# Mutating a minibinder against a YbaK domain protein

The target was the YbaK/aminoacyl-tRNA synthetase-associated domain-containing protein from Enterococcaceae.

Target sequence: MLEQAKVAGTVILNQEDGHKKFLVKKISNQVELVMADIDSEYTSLACILNEFRDEVHLNTKDMDLVELTNVNIGKDKMPLFVFSLEEEKDNLNLDTDIFFWEEPAILREVLQNFQISGVPYLT

Starting minibinder: SLENLSLREQRRIIQRFAEESSPAGKNEVYARLAARSGRTADEVRRMFNEEPAAFYRLVAETGGFDLLAQV

All structures and binding outcomes here were predicted by a computer model, and none was measured.

## 1. P52→N

The first mutation replaced a proline in the binder's helix 4 with asparagine. The starting design had no reliable placement on the target, so P52 had no assignable partners. Predicted affinity decreased, and the starting sequence remained the working design. The variant could not be placed either, leaving no contacts to explain the decline.

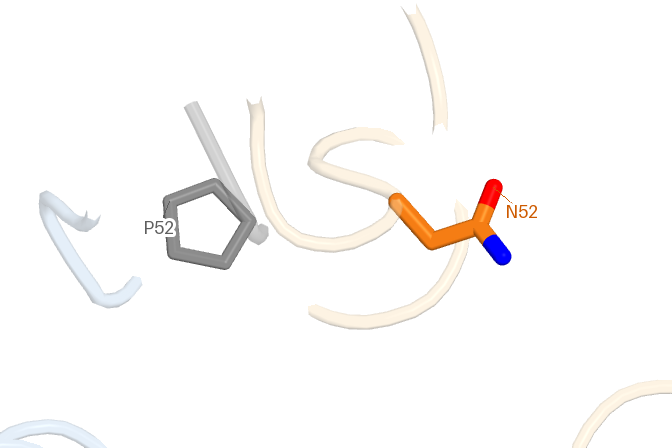
P52→N with the old binder laid onto the new pose, the old side chain gray and the new one orange; target residues, blue in close-ups, are too distant to appear here. The close-ups each come from a single predicted structure, whose polar contacts are dashed; the text follows the consensus of the predictions, so the two can differ.

## 2. F48→D + E51→R

This variant exchanged an aromatic ring in binder helix 3 for an acid and reversed a charge in the following loop. Neither original residue had established contacts. Computed binding stayed about level. The binding geometry remained uncertain, and the pair was not kept.

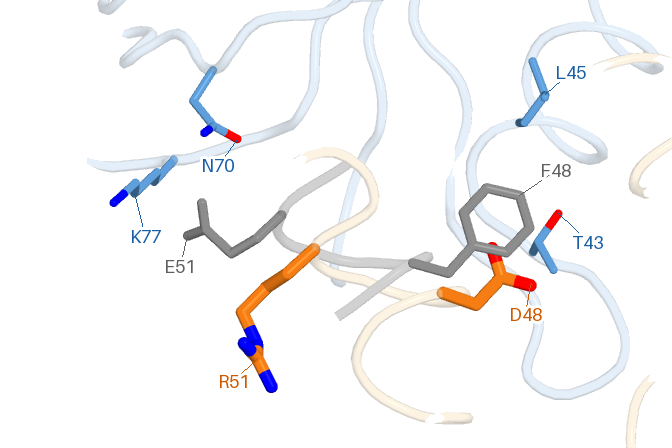
F48→D + E51→R with target residues T43, L45, N70 and K77.

## 3. E50→Q

Binder E50, in helix 3 and likewise without defined partners, became its neutral counterpart, glutamine. The calculation showed no real preference. Removing the charge produced no dependable pose, and glutamate stayed.

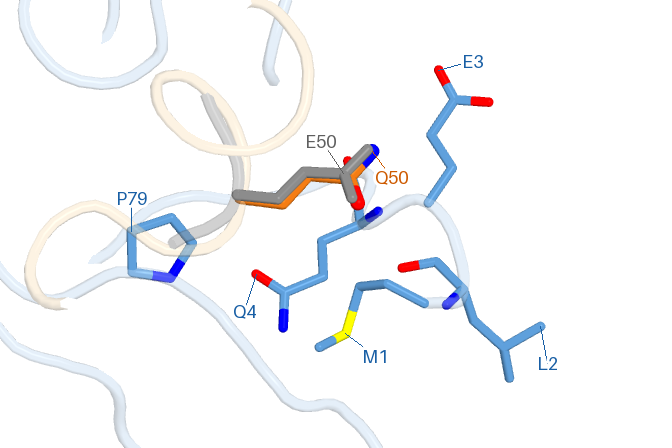
E50→Q with target residues M1, L2, E3, Q4 and P79.

## 4. R8→K

In binder helix 1, lysine replaced an arginine whose contacts were unresolved, preserving the positive charge. Predicted affinity was essentially unchanged, and R8 was retained. With neither design reliably docked, the tie said little about which side chain suited the position.

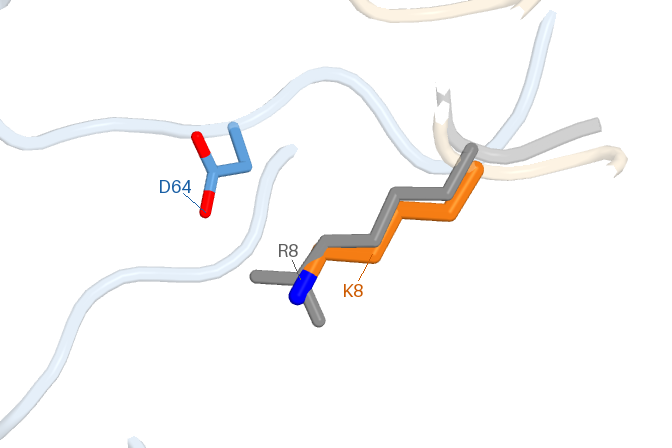
R8→K with target residue D64.

## 5. E50→D

Binder E50, still without a known partner, was shortened by one methylene group while keeping its charge. The modelled interaction was about as strong as before. Like glutamine, aspartate left the placement unsettled and was not adopted.

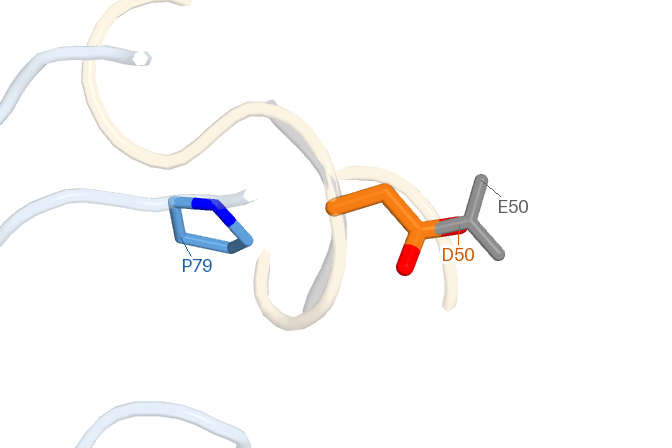
E50→D with target residue P79.

## 6. R57→I

A branched, hydrophobic isoleucine replaced R57 in binder helix 4, where no contacts could be assigned. Predicted binding was weaker, so arginine stayed. Without a trustworthy complex for either sequence, the cause remained unclear.

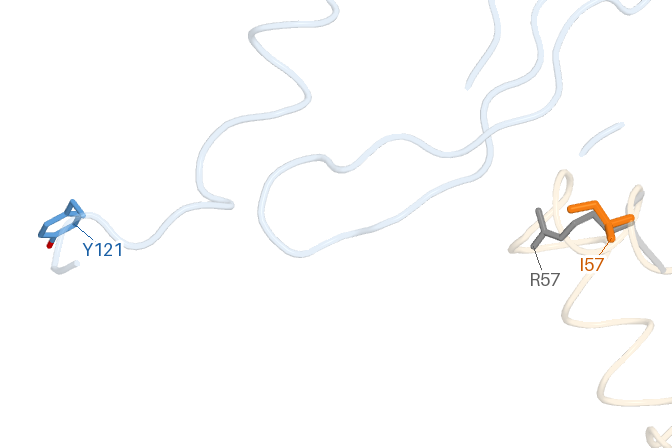
R57→I with target residue Y121.

## 7. Q15→R

Binder Q15, a neutral helix 1 residue with no defined contacts, became a longer, positively charged arginine. Predicted affinity increased greatly, and this variant became the working design.

The binder now took up a well-defined pose. R15 lay against target L49 and formed hydrogen bonds to the backbone of target T60 and M63. Arginine combines a hydrocarbon stem, suited to a leucine neighbor, with a tip that can donate hydrogen bonds to backbone carbonyls. That combination probably helped anchor helix 1.

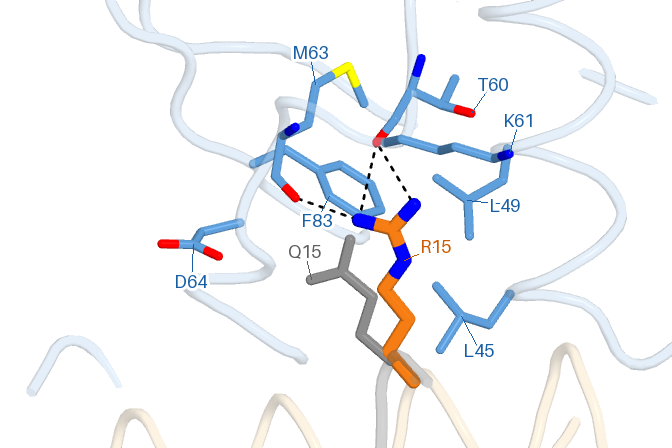
Q15→R with target residues including L49, T60, M63 and D64.

## 8. R11→K + E19→R

Two residues of binder helix 1 changed together. R11 had hydrogen-bonded to the backbone of target L65 and rested against target L65, V66 and L68, while E19 had touched target L49. Computed binding went down sharply, and the pair was discarded.

The defined pose was lost. Lysine may have been a poor substitute for arginine's broad, flat tip, or the charge reversal at position 19 may have been disruptive; this variant could not separate the two.

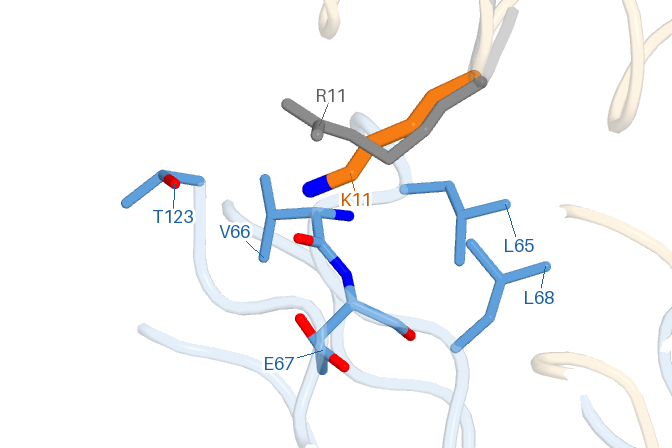
R11→K, with the variant laid onto the earlier design's pose, near target L65, V66, E67, L68 and T123.

## 9. E51→L

Leucine replaced binder E51, a loop residue that had formed a salt bridge with target K77. The mutation was strongly disfavored by the calculation and was dropped. The binder no longer docked reliably. Leucine cannot pair with lysine's charge, so the loss of that attraction was a plausible cause, although a change in the loop's shape was also possible.

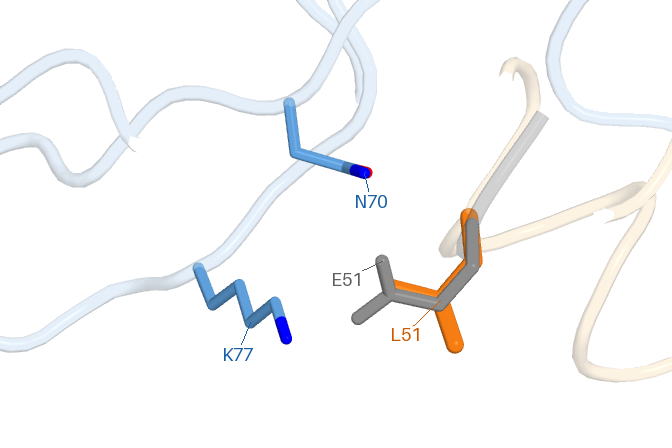
E51→L with target residues N70 and K77.

## 10. R15→L

Binder R15, which had contacted target L49 and the backbone of target T60 and M63, became leucine. The modelled interaction got much weaker, and arginine was kept.

L15 touched target L65 instead, and binder R11 gained a hydrogen bond to the backbone of target V66. Leucine's side chain cannot form hydrogen bonds, and in this variant the new contacts apparently did not make up for those lost.

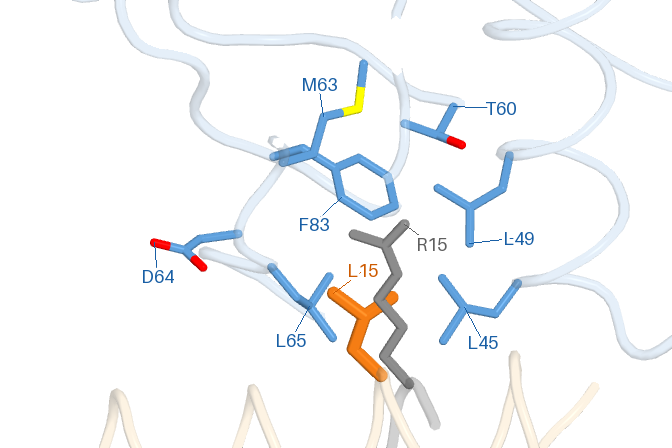
R15→L with target residues including L49, T60, M63 and L65.

## 11. R11→K + R57→L

Lysine again replaced binder R11, the partner of target L65, V66 and L68. This time it came with leucine in place of binder R57, which had only grazed target Y121. Predicted binding was far weaker, and neither mutation was carried forward.

No dependable pose remained. Suspicion fell on R11→K, shared with variant 8, but neither variant tested it alone.

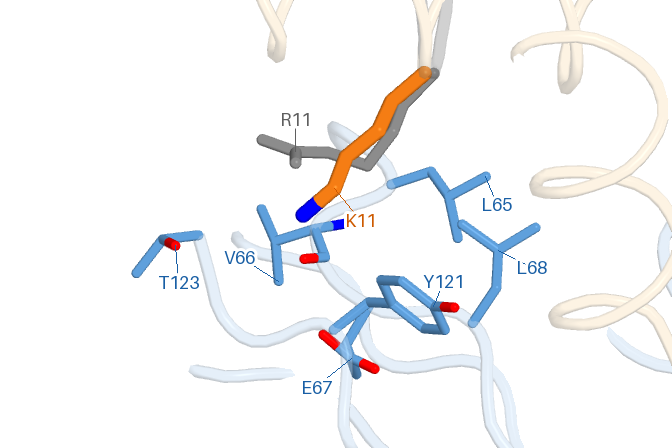
R11→K, with the variant superimposed on the earlier design's pose, near target residues including L65, V66, L68 and Y121.

## 12. R11→Q

Here binder R11 alone was changed, putting glutamine where arginine had lain along the target strand and hydrogen-bonded to its backbone at L65. Predicted affinity decreased steeply, so R11 stayed.

The variant lacked a reliable placement, directly implicating position 11. Glutamine can donate hydrogen bonds, but it is shorter and uncharged, and probably could not both reach the backbone and cover the neighboring hydrophobic residues.

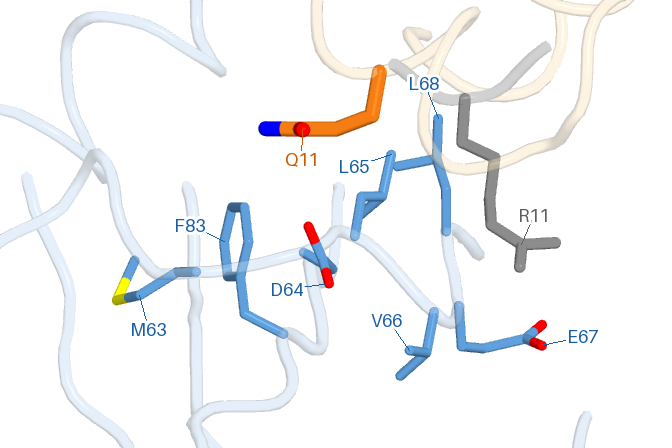
R11→Q with target residues including D64, L65, V66 and L68.

## 13. L7→P + D42→E

Proline replaced L7, near the start of binder helix 1, and glutamate replaced D42 in helix 3. L7 had touched target T123, whereas D42 had no persistent target partner. Computed binding went up, and both mutations joined R15 in the working design.

Neither new residue made steady contact with the target, so the contacts did not explain the gain. Proline is often tolerated in a helix's first turn and might have stiffened this one, but neither mutation could be credited separately.

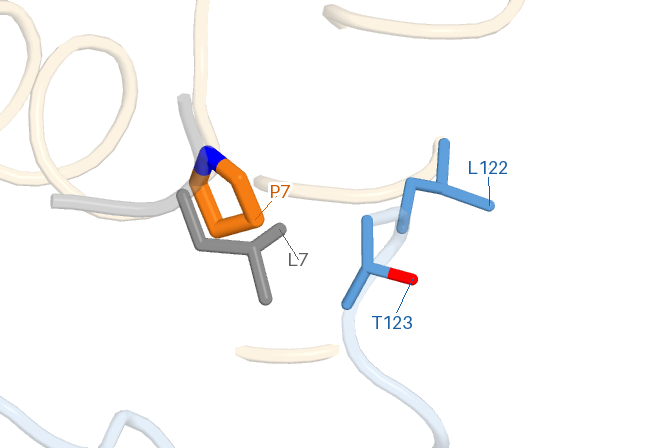
L7→P with target residues L122 and T123.

## 14. I14→F

Binder I14, in helix 1, had rested against target L68 and was enlarged to phenylalanine. The calculation strongly disfavored the change, and isoleucine was retained.

F14 touched target L65 and L68, while binder A53 and Y56 gained contacts with target T69 and L68, respectively. However, binder R11 lost its contact with target L68, binder K26 left target T43, and the backbone of binder N49 lost its hydrogen bond to target S44. The bulky ring probably shifted the binder, trading established interactions for less useful ones.

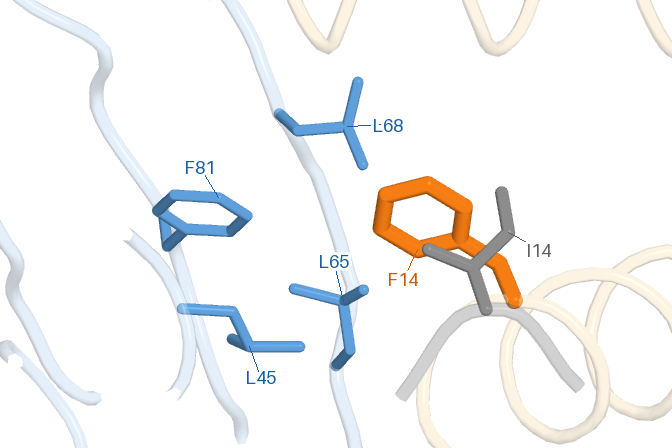
I14→F with target residues L45, L65, L68 and F81.

## 15. R15→V

A small, branched valine replaced binder R15, the partner of target L49, T60 and M63. Predicted affinity held roughly steady, and the working design kept arginine.

V15 touched target L65, as leucine had. Binder I14 lost its contact with target L68, but binder E19 gained a salt bridge with target R53, which may have offset the missing hydrogen bonds. Arginine was therefore not indispensable in the model. Because this variant also carried P7 and E42, its contrast with R15→L could not be attributed to side-chain shape alone.

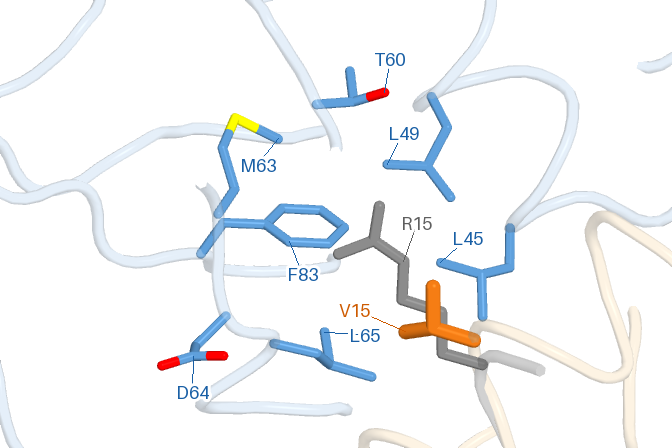
R15→V with target residues including L49, T60, M63 and L65.

## 16. N27→E

This mutation added a negative charge to binder helix 2, where N27 had made no lasting contact with the target. Computed binding hardly moved, and asparagine stayed. E27 found no steady partner either, consistent with a position outside the interface.

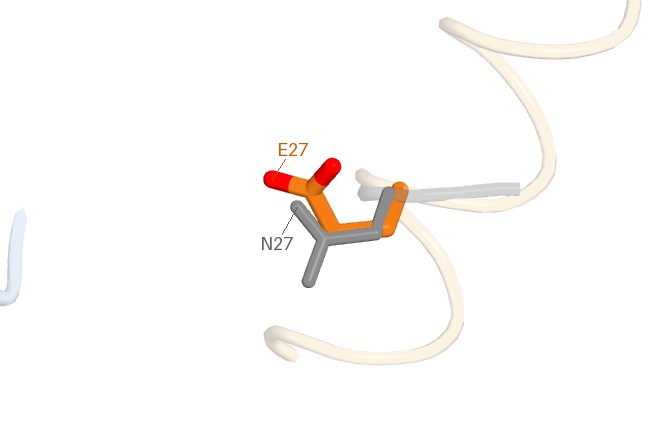
N27→E, with no target residue near enough to be drawn.

## 17. A18→E + K26→A

Binder A18 in helix 1, which had sat against target L45, became glutamate. Binder K26 in helix 2, which had touched target T43, became alanine. The modelled interaction weakened greatly, and both mutations were discarded.

The binder could no longer be placed with confidence. Crowding a charge against leucine, removing lysine's contact, or both could have been responsible.

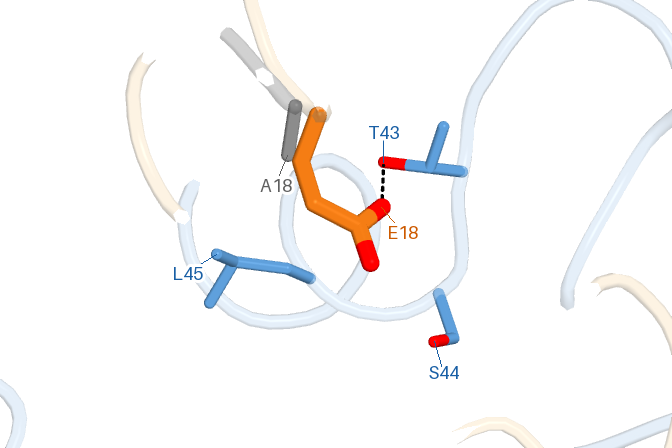
A18→E with target residues T43, S44 and L45.

## 18. N49→R

Arginine replaced N49 in binder helix 3. The asparagine had hydrogen-bonded to target S44 through its own backbone, and to the backbone of S44 through its side chain. Predicted binding was much weaker, so N49 was kept.

R49 preserved the bond from its backbone and reached target I38, but the side-chain hydrogen bond disappeared, as did the contact between binder I14 and target L68. The short amide probably fitted a spacing that arginine could not match.

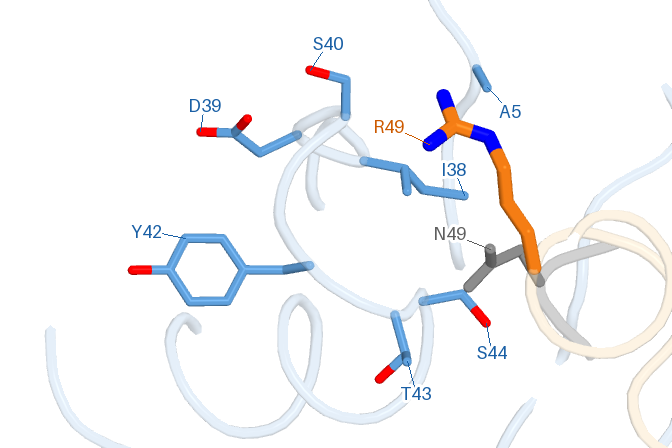
N49→R with target residues including I38, Y42, T43 and S44.

## The final design and what the target favors

The best design was variant 13, carrying L7→P + Q15→R + D42→E. Its predicted binding was far stronger than that of the starting sequence, and its interface was modelled with confidence.

Final sequence: SLENLSPREQRRIIRRFAEESSPAGKNEVYARLAARSGRTAEEVRRMFNEEPAAFYRLVAETGGFDLLAQV

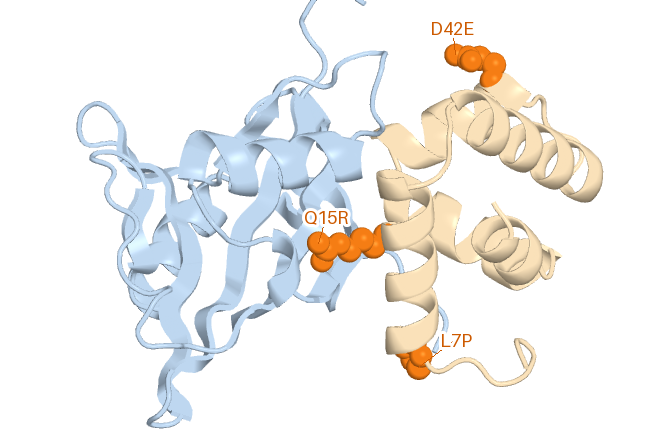
The whole final complex, with the target pale blue, the binder pale orange and the side chains that differ from the start as orange spheres.

Binder helix 1 carried much of the interface. R8 and R12 formed salt bridges with target D64, R11 and R15 hydrogen-bonded to the target backbone, and I14, A18 and E19 lay against target L68, L45 and L49, respectively. Further along the binder, K26 and F48 touched target T43, N49 bonded to target S44, and the backbone of E50 bonded to target N70. Binder P52 nestled among target L68, P79 and F81.

The predictions favored side chains that combine hydrophobic contact with hydrogen bonds to the target backbone: arginine at binder position 11 and at position 15, although valine roughly matched the latter in the final background. They also favored a moderately sized aliphatic residue at 14 and a short amide at 49. Glutamate was preferred to leucine at 51, though its salt bridge was not among the final contacts. Support for A18, E19, K26, P7 and E42 was less direct, coming only from paired mutations.

The changes to avoid, by these calculations, were glutamine and probably lysine at 11, leucine at 15 or 51, and bulkier side chains at 14 or 49, where new contacts came at the expense of existing ones.